Scientist: The target is a MaoC-like domain-containing protein from Streptomyces, with this sequence: MGAVKYWEDLAHAPVRRFGPVVFGSALLDQLLDLMGEKHPVHDSDDFARGTDRRRRIVPGGFIHSITSGWVVQHGSPAAVVGMRRLGWDFVRPLYPDTPFWFTTATDRAEEIDDRIGLVETTRRVFDENDRTYAIGRMSVVLLRHAAQRNAATGRVQ

The starting minibinder is: MEVEVIKLPEDKPENSYNPVLKIKVFGLTILFFFKIYKDREPENLKELEEILERARKKGVKIKT

The predicted pose of the binder on its target:
Amino acid sequence: MGAVKYWEDLAHAPVRRFGPVVFGSALLDQLLDLMGEKHPVHDSDDFARGTDRRRRIVPGGFIHSITSGWVVQHGSPAAVVGMRRLGWDFVRPLYPDTPFWFTTATDRAEEIDDRIGLVETTRRVFDENDRTYAIGRMSVVLLRHAAQRNAATGRVQ
Amino acid sequence: MEVEVIKLPEDKPENSYNPVLKIKVFGLTILFFFKIYKDREPENLKELEEILERARKKGVKIKT
């Protein structure tokens, strides 16, 4: 039922809105215990550390991981070759048990060759009052639908 | 909690982020991405092995 999305689909995708997502304290405990102090996202060394001695914050890397999983769970899988760039600006601390929403937007799309294309996206994380907590920017390479169908099936489809 | 290791294609030695761990817990799907380096595979493997060892000690189901 969830058809695979290709470059063409994401290039023309409207802004999508997801949520509410609730990331509870118990889940945070389990993920911190499992993942350790360091998050495996190499470009974001600050993600794993909380700054509030009495209230832990959701690590920034977990925000990326949670929203990415949410899109897979509530959207359609994409024919991703790889994500070339990943960056986040964390504007406000997000505490566990606070419901949040996020949007995805395609900022630009670019053909690379007849098999693959690039999509640059912005993911904004916000609360019920539309206050922004984080902004993620990703550059993602995807397979193209038309060229992939032609190459894979040789006119059979 | 269920932890799945997503196998990466061996023929893709690109400097890119790819999902490696998929965790299902409390009705949520959570994807952890690793940056894949052609010349730094041992460090990524060590981090993954440490995570998986902690999962085993906790009795977490691991899919490969």

Every structure and binding outcome here is computed rather than measured.

Which way does the binder replacement I30L move binding?

Colleague: Predicted binding improves, and this candidate becomes the current lead. On the binder's third strand, isoleucine touches target L27, L31, S65 and I66, whereas leucine keeps only S65 and I66. Its shape may fit better, but the contacts don't explain the gain.

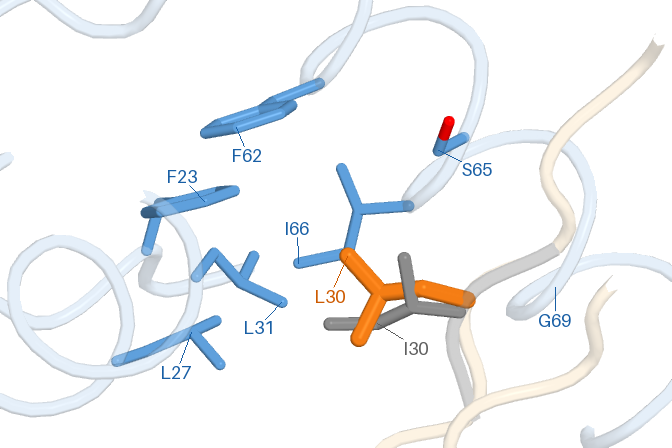
I30L near target L27, S65 and I66, with the old side chain gray, the new one orange and target residues blue. Dashes in these pictures mark polar contacts in a single prediction; the discussion ignores those that don't recur across predictions.

Scientist: Does adding L28P enhance affinity?

Colleague: No, predicted affinity falls sharply. Leucine rests against target W70, while proline only grazes target L27 and Q73. Binder Y17 also loses its backbone hydrogen bond to target M83. Proline probably both removes useful packing and distorts the third strand.

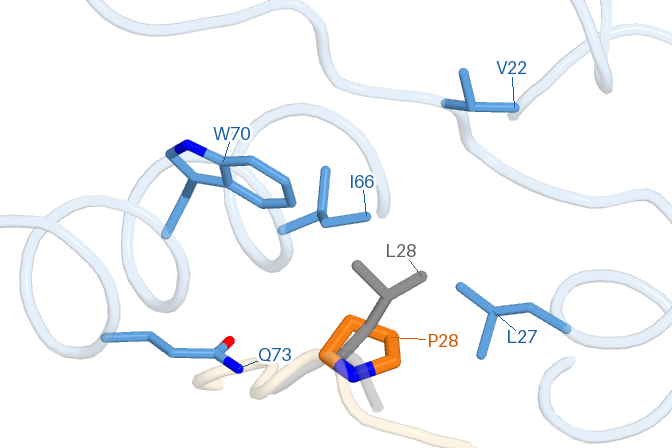
L28P beside target L27, W70 and Q73.

Scientist: Do E43L and R54E together reduce binding?

Colleague: Yes, the prediction is weaker. Both lie in the binder's helix, where position 43 makes no lasting target contact. R54 hydrogen-bonds to the backbone of target L34 and M35. Glutamate still touches L34 but cannot donate those bonds, a plausible cause, though the replacements aren't separated.

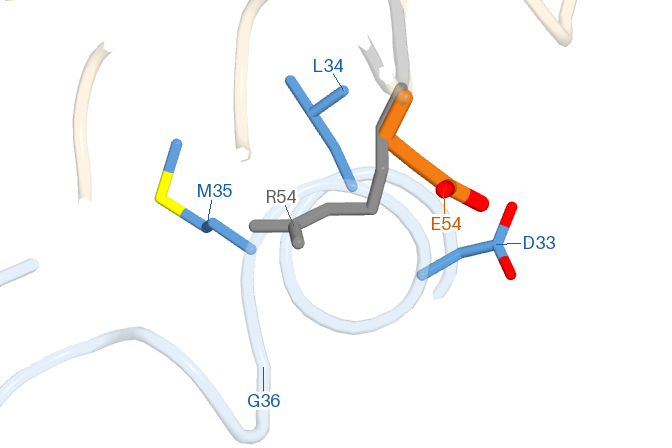
R54E beside target L34 and M35.

Scientist: True or false: L30Y costs some binding.

Colleague: True, and the predicted loss is large. Tyrosine reaches target F23 and L27 and keeps I66, but leaves S65. Binder F26 also loses target A26 and L27, suggesting that the ring is too bulky to fit without disturbing its neighbours.

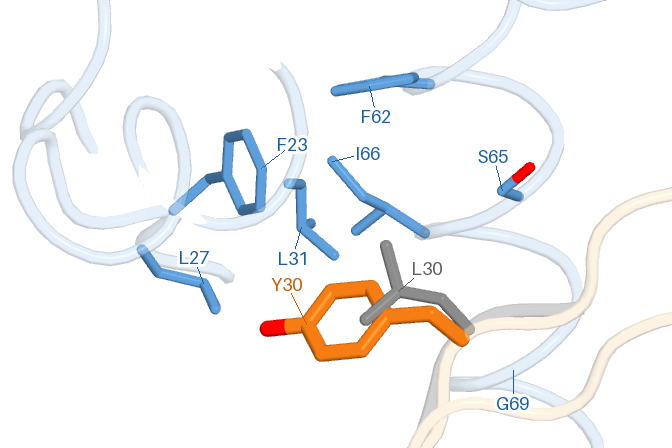
L30Y among target F23, L27, S65 and I66.

Scientist: Where does a candidate with G27L and F32V stand against the current lead?

Colleague: Far behind, with no reliable modelled placement. Binder G27 sits in a loop and hydrogen-bonds through its backbone to target Q73, while binder F32 lies against target M35, F62 and S65. Leucine might strain the turn, or valine might underfill the ring's space.

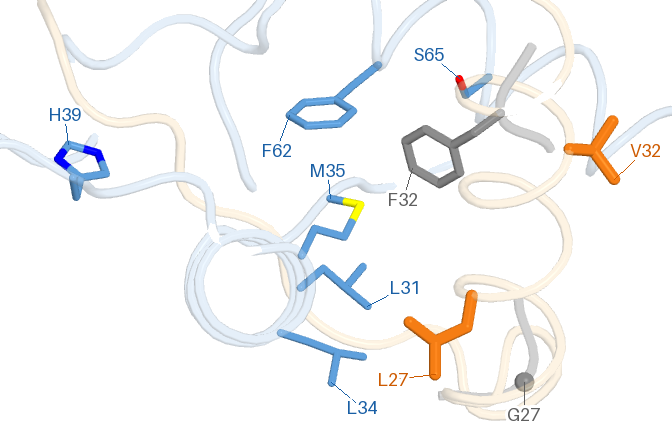
F32V and G27L, with target M35, F62 and S65.

Scientist: In which direction does E43D shift binding?

Colleague: Neither, by prediction, so the lead keeps glutamate. Both acids lack a steady target partner at this helix position, which may be why shortening the side chain matters little.

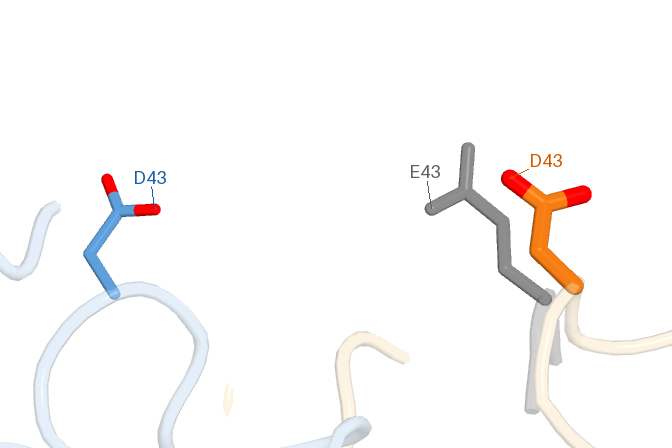
Binder E43D with target D43.

Scientist: Is affinity enhanced by L28F?

Colleague: No, computed affinity is diminished. Phenylalanine keeps target W70 and adds V21, F23 and L27, but binder N18 loses its hydrogen bond to the backbone of target V81. Accommodating the ring may compromise the fit elsewhere.

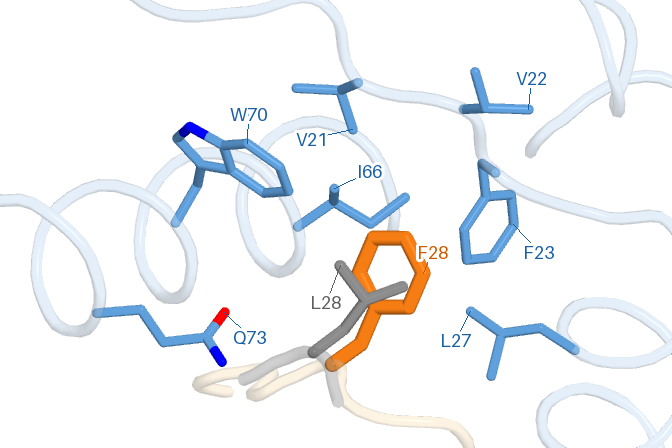
L28F among target V21, F23, L27 and W70.

Scientist: Does K58L weaken binding?

Colleague: No, predicted binding holds, though the lead retains lysine. This helix residue trades a salt bridge with target D33 for simple packing against it, so the charge pair seems dispensable.

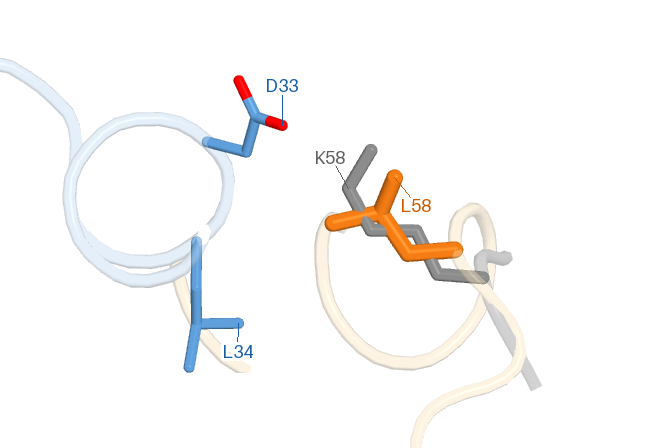
K58L beside target D33 and L34.

Scientist: True or false: L31M with F32H sacrifices binding.

Colleague: True, much of the modelled binding is lost, and the binder shifts. On the third strand, methionine preserves the backbone's hydrogen bonds to target S65 but loses G69. Histidine keeps target M35 while giving up F62 and S65. A smaller, more polar ring may suit this largely hydrophobic patch poorly, although methionine could share the blame.

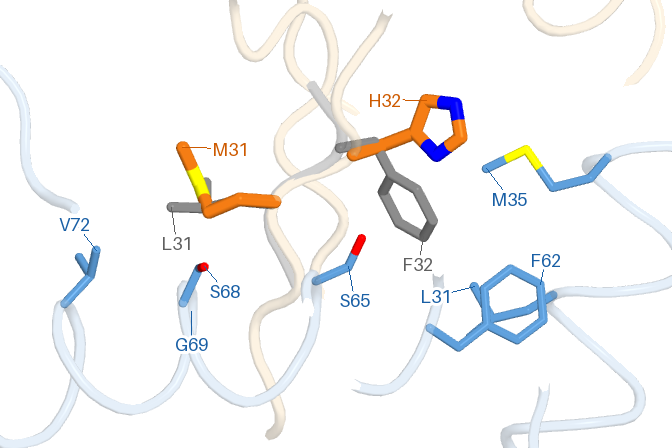
L31M and F32H near target M35, F62, S65 and G69.

Scientist: How does L30K with N44D compare with the current lead?

Colleague: It falls far behind, and no dependable bound arrangement is predicted. Lysine brings a charge to where leucine meets target S65 and I66, and burying it would probably be costly. Binder N44, in the helix, has no stable contact, but its replacement could contribute.

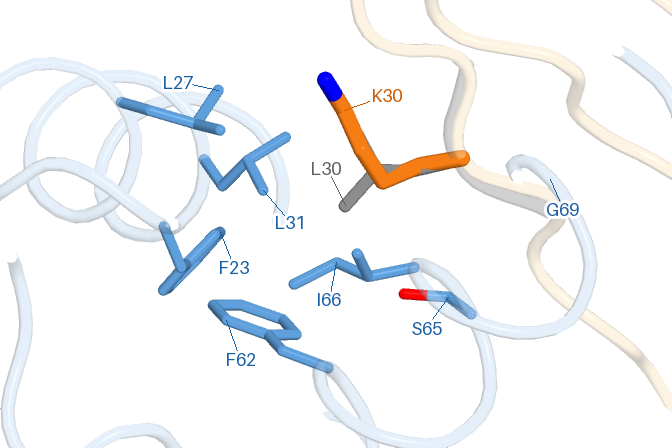
L30K among target F23, S65 and I66.

Scientist: Which way does binding go with G27Q and I51F?

Colleague: Steeply downward in the prediction, again without a trustworthy placement. Glutamine replaces the loop glycine that bonds to target Q73, and phenylalanine enlarges a helix residue nestled against target L34 and M35. Loop strain, crowding or both could be responsible.

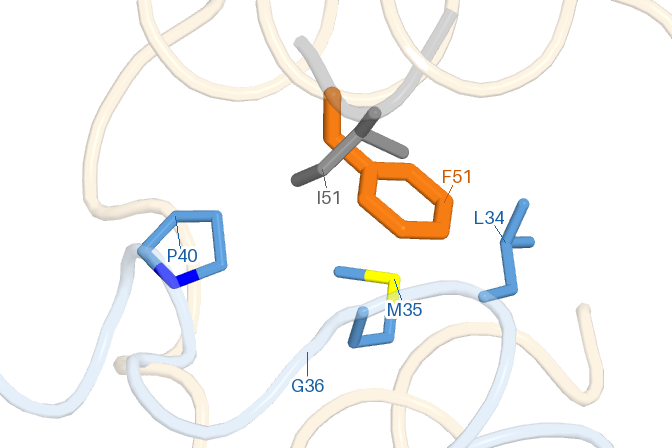
I51F laid onto the earlier design's pose, near target L34 and M35.

Scientist: Does T29S with N44W raise affinity?

Colleague: No, expected affinity is comparable, and neither is carried forward. On the third strand, serine keeps the backbone hydrogen bond to target Q73 but loses threonine's side-chain bond to it and the packing against target G69 and Q73. Tryptophan finds no steady partner. The backbone may matter most at position 29.

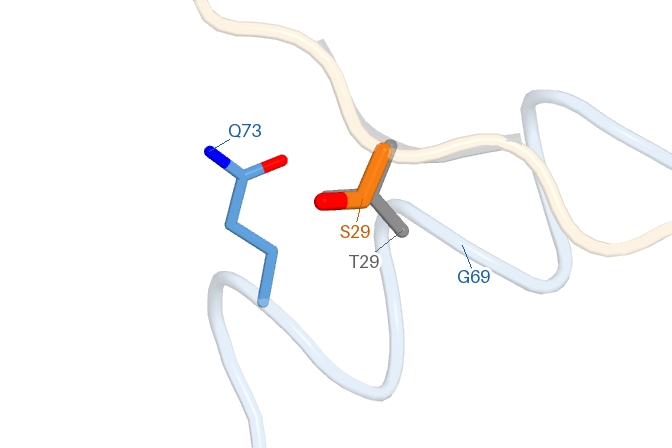
T29S beside target G69 and Q73.

Scientist: Does F26M reduce binding?

Colleague: No, modelled binding holds, and the lead is unchanged. In this binder loop, methionine still covers target A26 and L27, losing only Q30. A flexible hydrophobic chain apparently serves about as well as the ring.

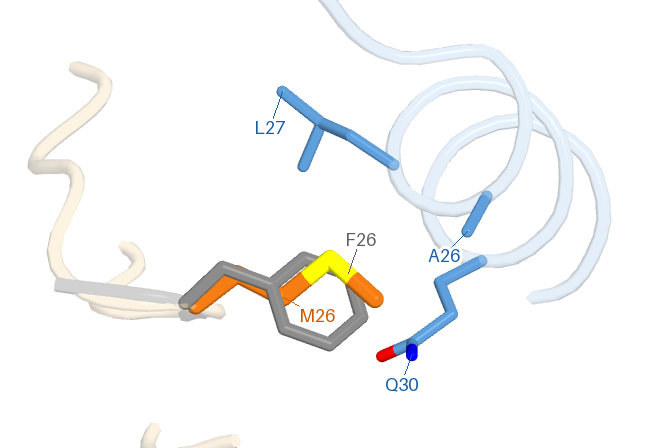
F26M beside target A26, L27 and Q30.

Scientist: True or false: L31D with E47R gives up some binding.

Colleague: True, predicted binding drops. Aspartate retains the backbone hydrogen bonds to target S65 but loses leucine's packing against S68 and G69. In the binder's helix, arginine loses glutamate's contact with target K38. Lost nonpolar cover or repulsion between positive charges could each contribute.

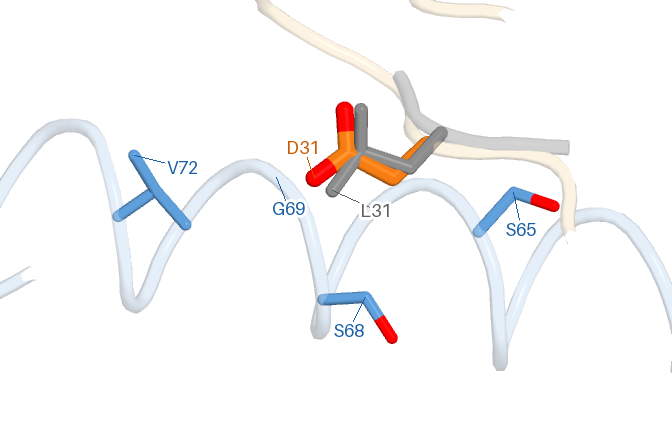
L31D near target S65, S68 and G69.

Scientist: Where does Y17T with N18L stand?

Colleague: Behind the current lead in predicted binding. On the binder's second strand, Y17 pairs with the backbone of target M83 and touches M83, R85 and L86, while N18 hydrogen-bonds to the backbone of target V81. Neither new residue holds a contact, so this edge probably loosens.

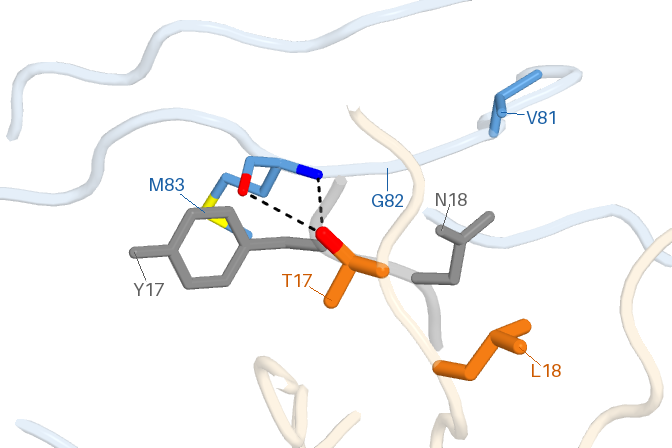
Y17T and N18L near target V81, G82 and M83, with the old binder laid onto the new pose.

Scientist: What direction does binding take with E43I and I51F?

Colleague: Computed binding deteriorates greatly. Binder position 43 still has no regular partner. Phenylalanine keeps target L34 and M35 and adds P40, but binder N18 loses its bond to target V81. Both candidates containing I51F fare very poorly, which suggests crowding, though neither isolates it.

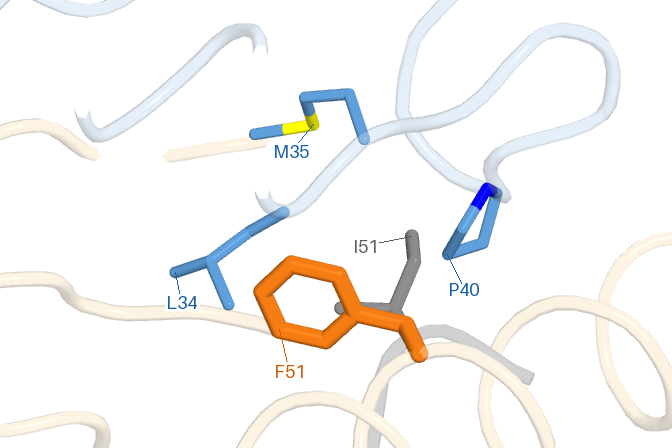
I51F beside target L34, M35 and P40.

Scientist: Do E14M and P19I enhance affinity?

Colleague: Yes, predicted affinity is enhanced, and both join the current lead. In a binder loop, methionine settles against target R84, where glutamate had no persistent contact. Position 19, on the second strand, engages no target residue steadily before or after. Binder D11 gains a salt bridge to target R84, and binder L8 reaches target V80, while binder Y17 lets go of target M83. The segment seems to rearrange favorably, through either replacement or both.

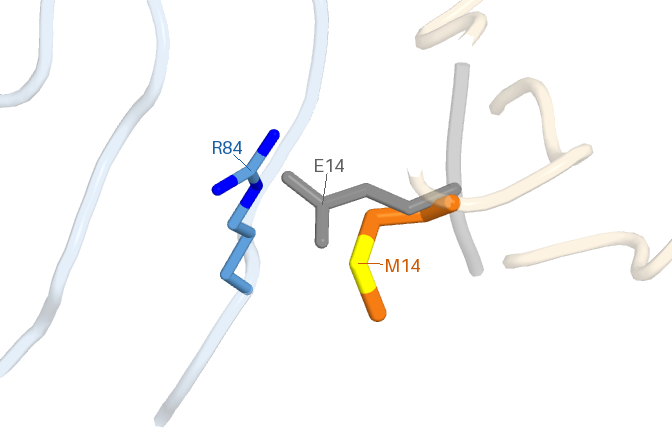
E14M beside target R84.

Scientist: Which design is best overall?

Colleague: The one carrying I30L, E14M and P19I, which is predicted to bind better than the start: MEVEVIKLPEDKPMNSYNIVLKIKVFGLTLLFFFKIYKDREPENLKELEEILERARKKGVKIKT

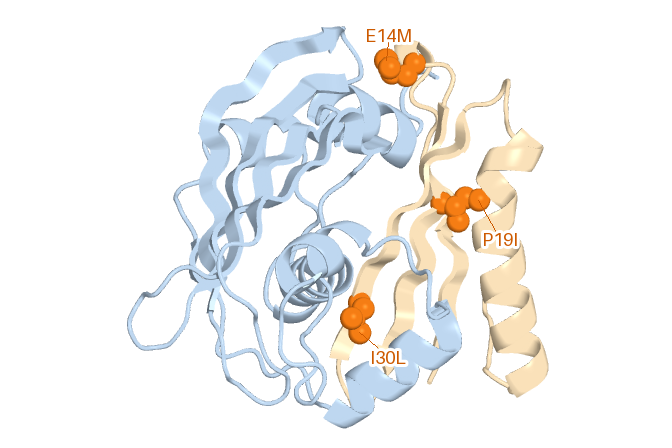
The final complex, with the target pale blue, the binder pale orange and the side chains from I30L, E14M and P19I as orange spheres.

Scientist: What does this target want from a binder?

Colleague: The predictions favor a hydrophobic third strand laid along the target helix containing S65 and Q73, held by backbone hydrogen bonds. Among the residues tried, leucine does best at binder positions 28 and 30, where aromatic rings add contacts yet lower predicted binding. Paired replacements suggest, less firmly, keeping binder G27 in the turn, L31 and F32 on the strand, and I51 and the hydrogen-bond donor R54 against target L34 and M35.

Near target V80 to R84, they favor binder M14 with I19, and retaining Y17 and N18. Binder positions 26, 29 and 58 tolerate methionine, serine and leucine respectively. The predictions argue against proline at 28 and, more tentatively, against charge at 30 or 31, a smaller residue at 32 and extra bulk at 27 or 51.